# Editing a minibinder against a rubber tree protein

The target was the Bet v I/Major latex protein domain-containing protein from Hevea brasiliensis.

Target sequence: MAFVTATAGVQVLIKSLPDTFWTKIQDSANSFPEAAPNLYSSIAVSGTGYAKSSMAQILRISKTRLSLSLKNSRGKLAYTVTDGDILQKYKVKTFQAEIIYPNTGKWVEWIWTYNYLPEDKTRILELDEEIAVITVKTLAKLDSYIQNKLT

Starting binder: MEEIELILWPSSEADSGIRELRRIILQLRVLLRVIDDPEERRAIIEKLKKVEEELDKEIEEEE

Structure prediction before any mutation:
Amino acid sequence: MAFVTATAGVQVLIKSLPDTFWTKIQDSANSFPEAAPNLYSSIAVSGTGYAKSSMAQILRISKTRLSLSLKNSRGKLAYTVTDGDILQKYKVKTFQAEIIYPNTGKWVEWIWTYNYLPEDKTRILELDEEIAVITVKTLAKLDSYIQNKLT
Amino acid sequence: MEEIELILWPSSEADSGIRELRRIILQLRVLLRVIDDPEERRAIIEKLKKVEEELDKEIEEEE
């Protein structure tokens, strides 16, 4: 019974100015449900108001509830998923992710890392596809949301 | 959303033709699930079929 680590990611080209886009990434508790209401039904922030340091957040993504530990730093938004239906469905352990500021042109990167048992390999291929769809849609809808507000 | 440009990077390495073809197939499947334009979807489906045929050929040559 040995867990294996997997890492995958997407890079999405945005039209928005990087700093404008990044402001929305850092405000994901509000911006994600606003830009992608079909993907994010609610994001609840534990504690009082919007803390700018590391804080726990509870995200509900469409039909999936997630509990997150969020860390905001220069050029990176990192989170660890501590509970959620997607992780339970795919039987993965230790799900971590990062959204990375577009330092090269306007490419935004979203990377995720998890641990799984080799016997669950088929299930993992489905997981990567599902995460890739959600992350690409999130970035694209956020980009479109920003562009539509500018007109 | 004709302007989604996407790169899926392999989980660890893309050192074989079969692994690269499987990665490309995954990328095309993701694009099909995010693109709404019928003409773009049709083009992606056609490319997906071609890549799937190339994968089948590579698997047979490995045997």

All structures and binding effects here, however plausible, were computed rather than measured.

1. The first variant was E5R+W9D. Binder Glu5 had grazed target Gln11, while Trp9 had rested on target Thr7 and Ile111. My read on the prediction was a gain in affinity, making this the incumbent, or best design so far. Arg5 formed a backbone hydrogen bond with target Gln11 and lay against it and Trp107, while Asp9 met target Leu125. Binder Glu3 also gained a backbone bond to target Leu13, so better strand pairing probably helped, though neither edit was isolated.

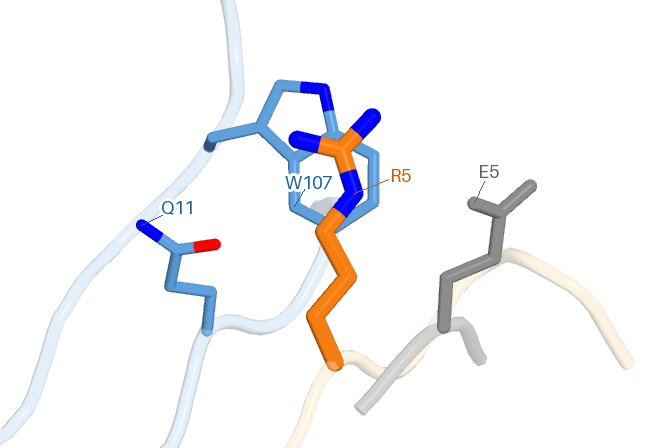
E5R beside target Gln11 and Trp107, with the old side chain gray, the new one orange and target residues blue. In every panel, a dashed line is a polar contact in that particular model; the discussion ignores those that don't recur across predictions.

2. I4M+R5F changed Ile4, which had touched target Val136, and Arg5, the partner of target Gln11 and Trp107. Relative to the incumbent, the predicted association weakened sharply, and no reliable pose emerged. Phenylalanine lacks arginine's polar tip and methionine lacks isoleucine's strand-favoring branch, so either might have been responsible.

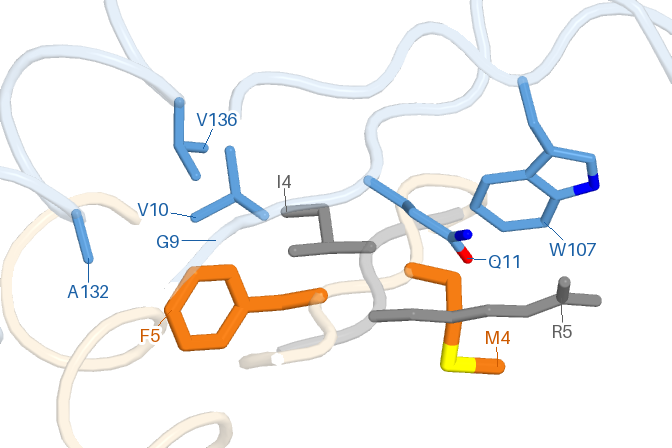
I4M+R5F near target Val10, Gln11, Trp107 and Val136.

3. In E3G+R29K, Glu3 had met target Leu13 through both packing and a backbone bond, and helical Arg29 had formed a salt bridge with target Glu129. Modelled binding was stronger than the incumbent's, and both edits were kept. Gly3 retained the backbone bond, Lys29 touched Glu129 without the bridge, and Arg5 added a hydrogen bond to target Gln11. The lost contacts were apparently dispensable.

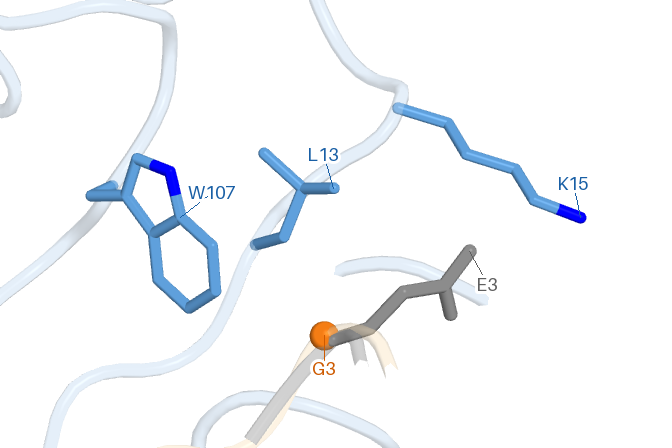
E3G near target Leu13, Lys15 and Trp107.

4. G3I+P10I replaced Gly3, backbone-bonded to target Leu13, and the loop residue Pro10, which had leaned on target Leu125. The variant showed reduced predicted binding. Ile3 kept the bond and added packing on Leu13, but Ile10 left Leu125 and only brushed target Thr7. The lost loop contact may have outweighed the added packing.

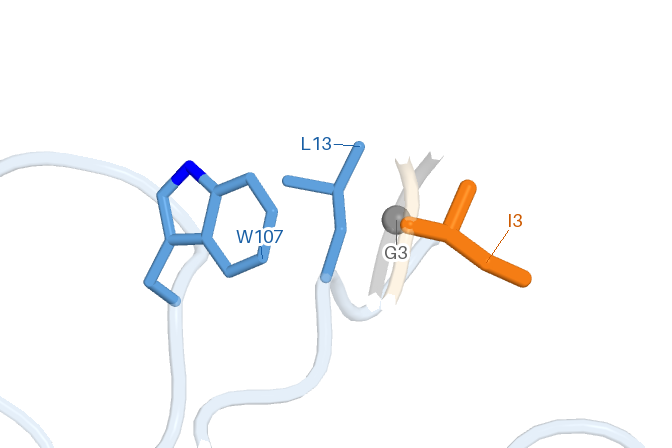
G3I near target Leu13 and Trp107.

5. P10D+V34I altered Pro10, on target Leu125, and Val34, nestled against target Val133, Val136 and Lys137. I read the prediction as no real difference, so the incumbent stayed. Asp10 reached target Ala6, hydrogen-bonded to Tyr116 and formed a salt bridge with Lys121, and the loop gained backbone bonds. However, Ile34 kept only Val136, and Arg5 lost its extra bond to target Gln11. Gains and losses may have cancelled.

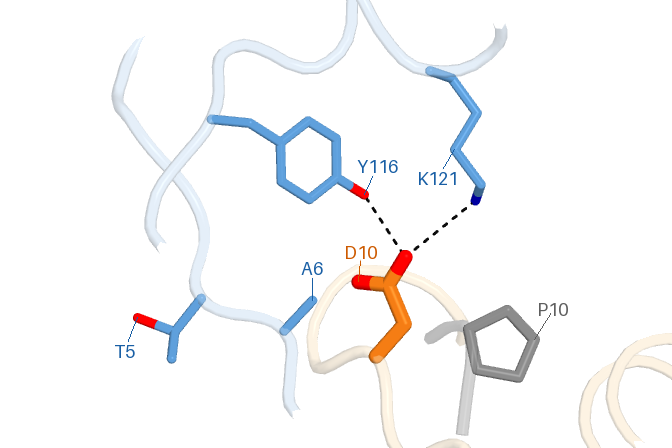
P10D near target Thr5, Ala6, Tyr116 and Lys121.

6. V34R alone changed the valine that sat on target Val133, Val136 and Lys137. The computed association became far weaker, with no dependable pose. A long, positively charged side chain probably fitted poorly on this compact, largely nonpolar patch beside a lysine.

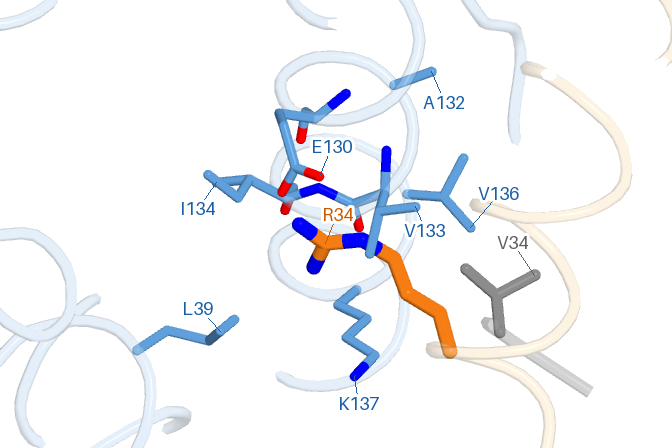
V34R near target Val133, Val136 and Lys137.

7. R5F+V30A replaced Arg5, which had engaged target Gln11 and Trp107, and Val30, which had covered target Glu129, Ala132 and Val133. Predicted binding fell far below the incumbent's, and the complex could not be modelled reliably. Both variants containing Phe5 had now fared badly, but shrinking Val30 could also have left a gap between the helices.

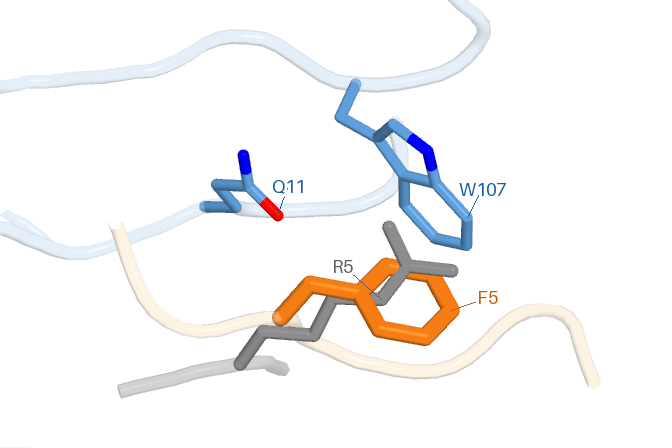
R5F near target Gln11 and Trp107.

8. E13Y+R33F changed two charged residues. Glu13 had paired with target Lys121, while Arg33 had bridged target Glu129 and Glu130 and touched Val133. The variant showed greatly reduced binding in the prediction and had no convincing pose. Neutral rings cannot form those salt bridges, a likely cost that could not be divided between the edits.

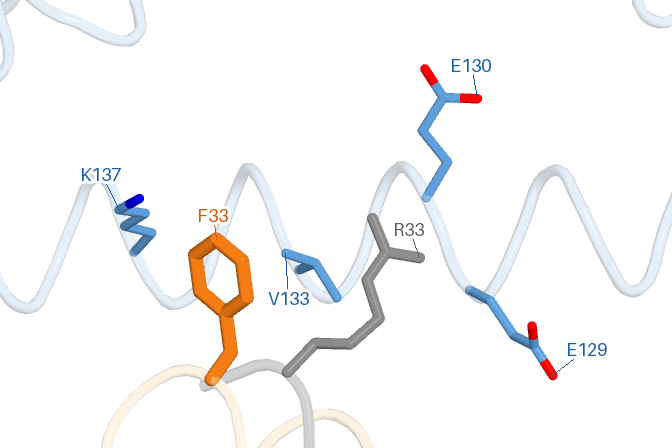
R33F near target Glu129, Glu130, Val133 and Lys137.

9. I4A+P10F replaced Ile4 and Pro10, which had rested on target Val136 and Leu125, respectively. My read was a large loss in predicted affinity. Ala4 only skimmed its surroundings, Phe10 barely reached target Thr7 and Asp128, and Arg5 stopped packing on target Gln11. Alanine was probably too short, and the ring supplied no substitute for proline's contact.

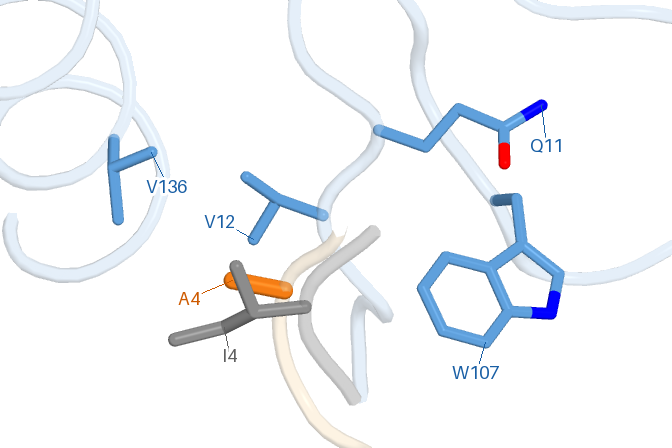
I4A near target Gln11, Val12, Trp107 and Val136.

10. P10N alone replaced the proline lying on target Leu125. Relative to the incumbent, the modelled association strengthened, and the edit was carried forward. Asn10 made a backbone hydrogen bond with target Thr7, while binder Asp9 gained contacts with target Lys121, Leu125 and Asp128. Unlike proline, asparagine has a backbone NH and permits varied turns. Since isoleucine and phenylalanine also have that NH, its small, polar character probably mattered too.

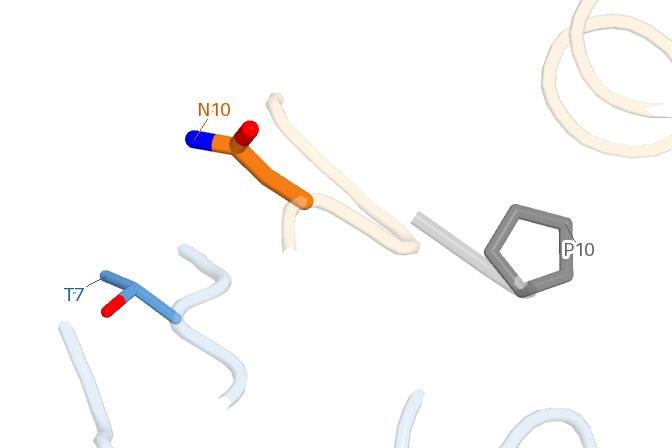
P10N beside target Thr7.

11. In I4Y+S12Y, Ile4 had touched target Val136 and Ser12 had shared a backbone bond with target Thr5. Predicted binding was weaker than the incumbent's. Tyr4 contacted target Val10 and Val136, and Tyr12 traded its bond for packing on target Tyr116, Pro118 and Lys121. Meanwhile, binder Leu6 left target Val10, Leu8 left target Trp112, and Asp9 lost its bridge to Lys121. The added bulk may have displaced these neighbors.

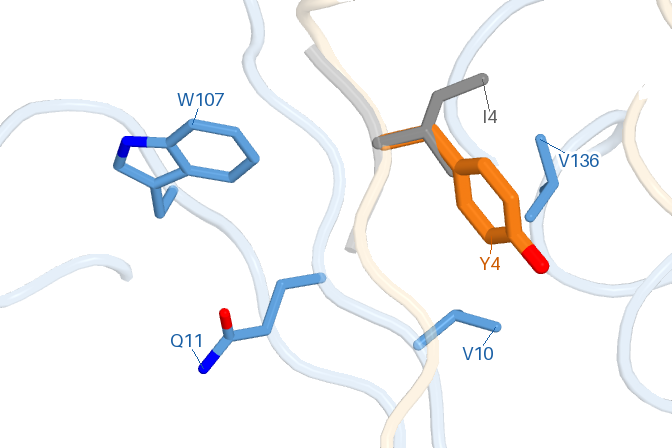
I4Y near target Val10, Gln11, Trp107 and Val136.

12. I7R+I45R changed Ile7, backbone-bonded to target Gly9, and Ile45, which had no lasting target contact from the second helix. The variant showed improved predicted binding and became the incumbent. Arg7 kept the bond, Arg45 stayed off the interface, and Asn10 added a hydrogen bond to the backbone of target Thr7. Neither arginine made a new contact, so the gain had no clear explanation.

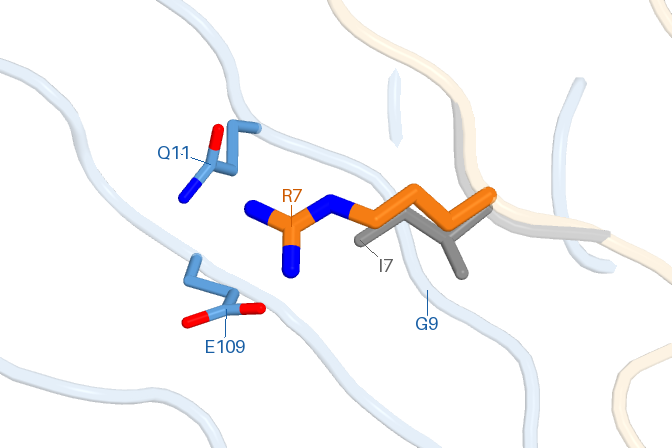
I7R near target Gly9, Gln11 and Glu109.

13. L8S replaced a leucine lodged against target Trp112 and Ala132. I read this as a steep drop in predicted affinity. Ser8 merely brushed target Thr7 and Ala8, and Asp9 lost target Leu125 and Asp128. A new salt bridge from Arg7 to target Glu109 did not compensate. Leucine probably served as a hydrophobic anchor between the target's sheet and helix.

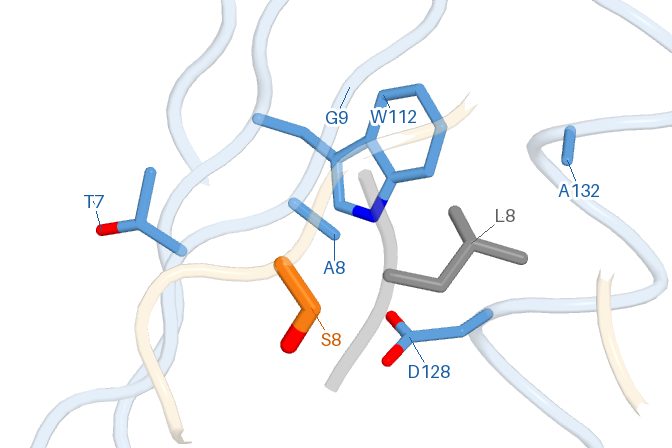
L8S near target Thr7, Ala8, Trp112 and Ala132.

14. L8S+L26M changed Leu8, on target Trp112 and Ala132, together with Leu26, on target Leu125 and Glu129. The computed association weakened, though less than with L8S alone. Ser8 again made only glancing contacts, while Met26 touched target Asp128 and Glu129. Methionine may have softened the loss, but the contacts did not show how.

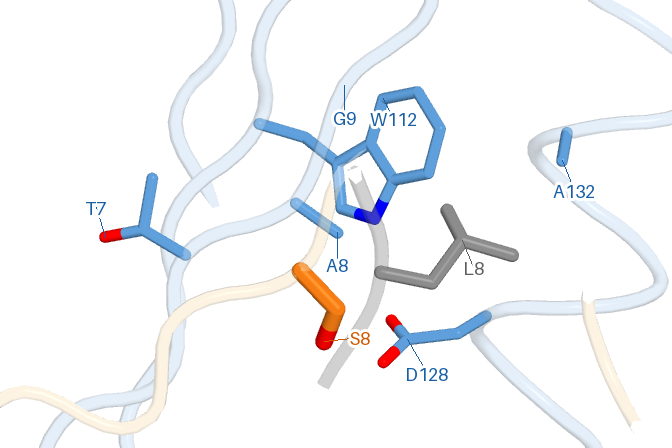
L8S near target Trp112, Asp128 and Ala132.

15. L8S+R23Y combined replacement of Leu8, the partner of target Trp112 and Ala132, with an edit at Arg23, which had no persistent target contact. Predicted binding was much weaker than the incumbent's. Tyr23 made no lasting contact either, and Ser8 left the leucine's site unfilled, probably repeating the defect of L8S alone.

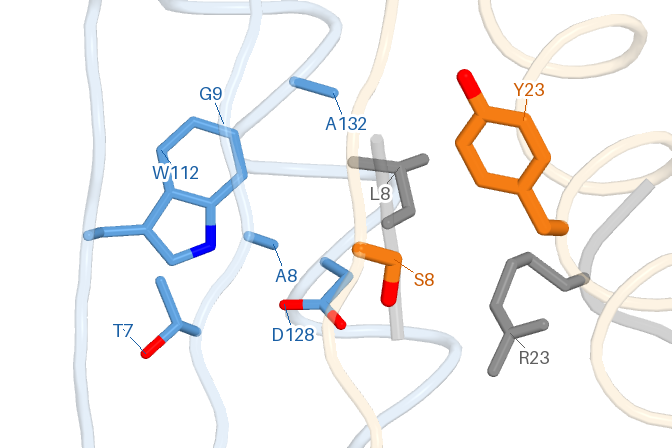
L8S+R23Y with target Trp112, Asp128 and Ala132.

16. In S12E+E13I, Ser12 had grazed target Val4 and Thr5, while Glu13 had touched target Val4 and hydrogen-bonded to Tyr116. The variant showed essentially unchanged predicted binding and was not kept. Glu12 made a backbone bond with Thr5, and Ile13 retained only Val4. One hydrogen bond may have stood in for another.

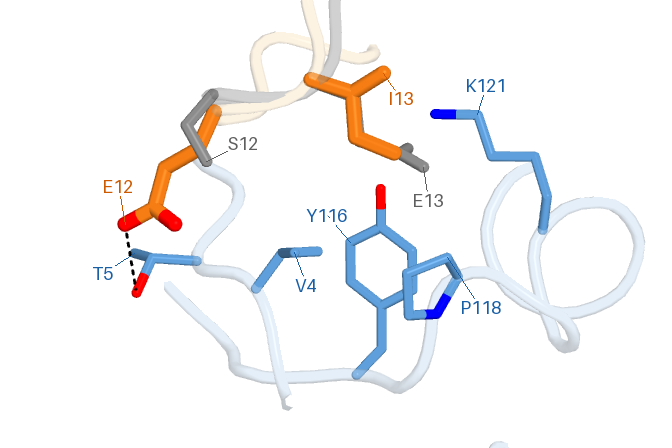
S12E+E13I near target Val4, Thr5, Tyr116 and Lys121.

17. R42K changed a second-helix arginine with no steady hold on the target. My read on the prediction was no real difference, and the incumbent remained. Lys42 also stayed off the interface, as might be expected of a swap that preserved charge away from the site.

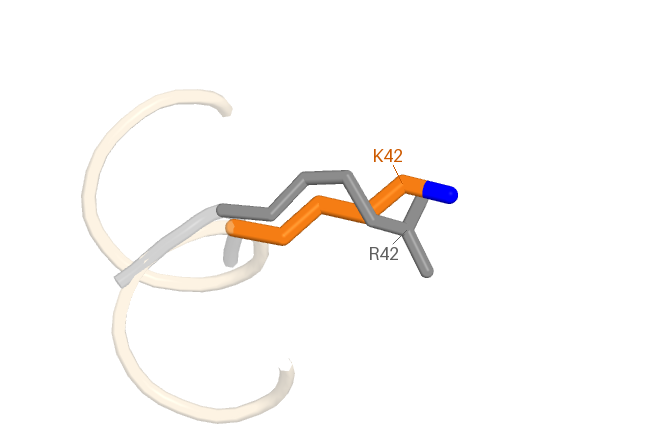
R42K, with no target residue close enough to draw.

18. L6K+E13A replaced Leu6, which had lain on target Val10, and Glu13, which had contacted target Val4 and Tyr116. The modelled association weakened drastically, leaving no trustworthy pose. Since Glu13 had been replaced without a net loss in variant 16, a charge forced against Val10 seemed the likelier cause, though this was not isolated.

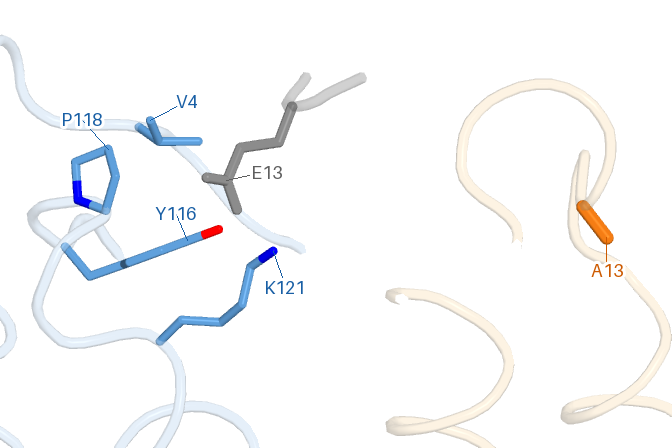
E13A near target Val4, Tyr116, Pro118 and Lys121.

The best design was variant 12, carrying E3G+E5R+I7R+W9D+P10N+R29K+I45R. It was predicted to bind far better than the start, with a confidently modelled interface.

Final binder: MEGIRLRLDNSSEADSGIRELRRIILQLKVLLRVIDDPEERRAIREKLKKVEEELDKEIEEEE

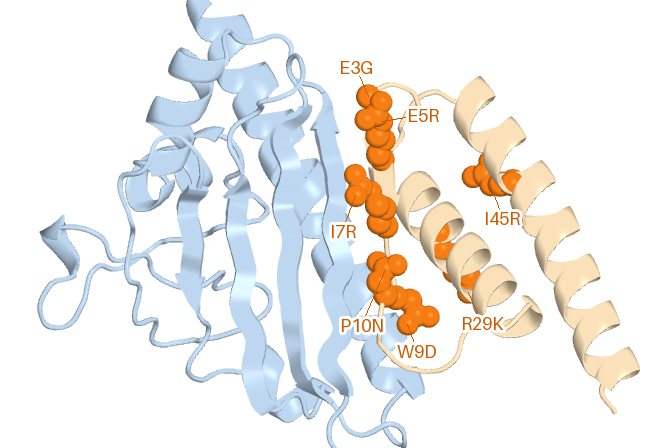
The final complex, with the target pale blue, the binder pale orange and side chains changed from the start as orange spheres.

The predictions favored a binder that gripped both a strand and a helix of this target. Binder positions 3, 5, 7 and 10 paired through their backbones with target Leu13, Gln11, Gly9 and Thr7, with Arg5 also engaging Gln11 and Trp107, and small, polar Asn10 suiting the loop. Aliphatic side chains filled the nonpolar sites: Ile4 on target Val136, Leu6 on Val10 and, with the clearest evidence, Leu8 on Trp112 and Ala132. On the binder's helix, Leu26, Val30 and compact Val34 followed the target helix from Leu125 to Lys137, while positively charged Arg33 met target Glu129 and Glu130.

The predictions argued most directly against serine at position 8 and arginine at 34. Paired edits also counseled caution with resizing Ile4 or Val30, charging position 6, placing aromatic rings at 5, 12, 13 or 33, and putting large hydrophobic residues at 10.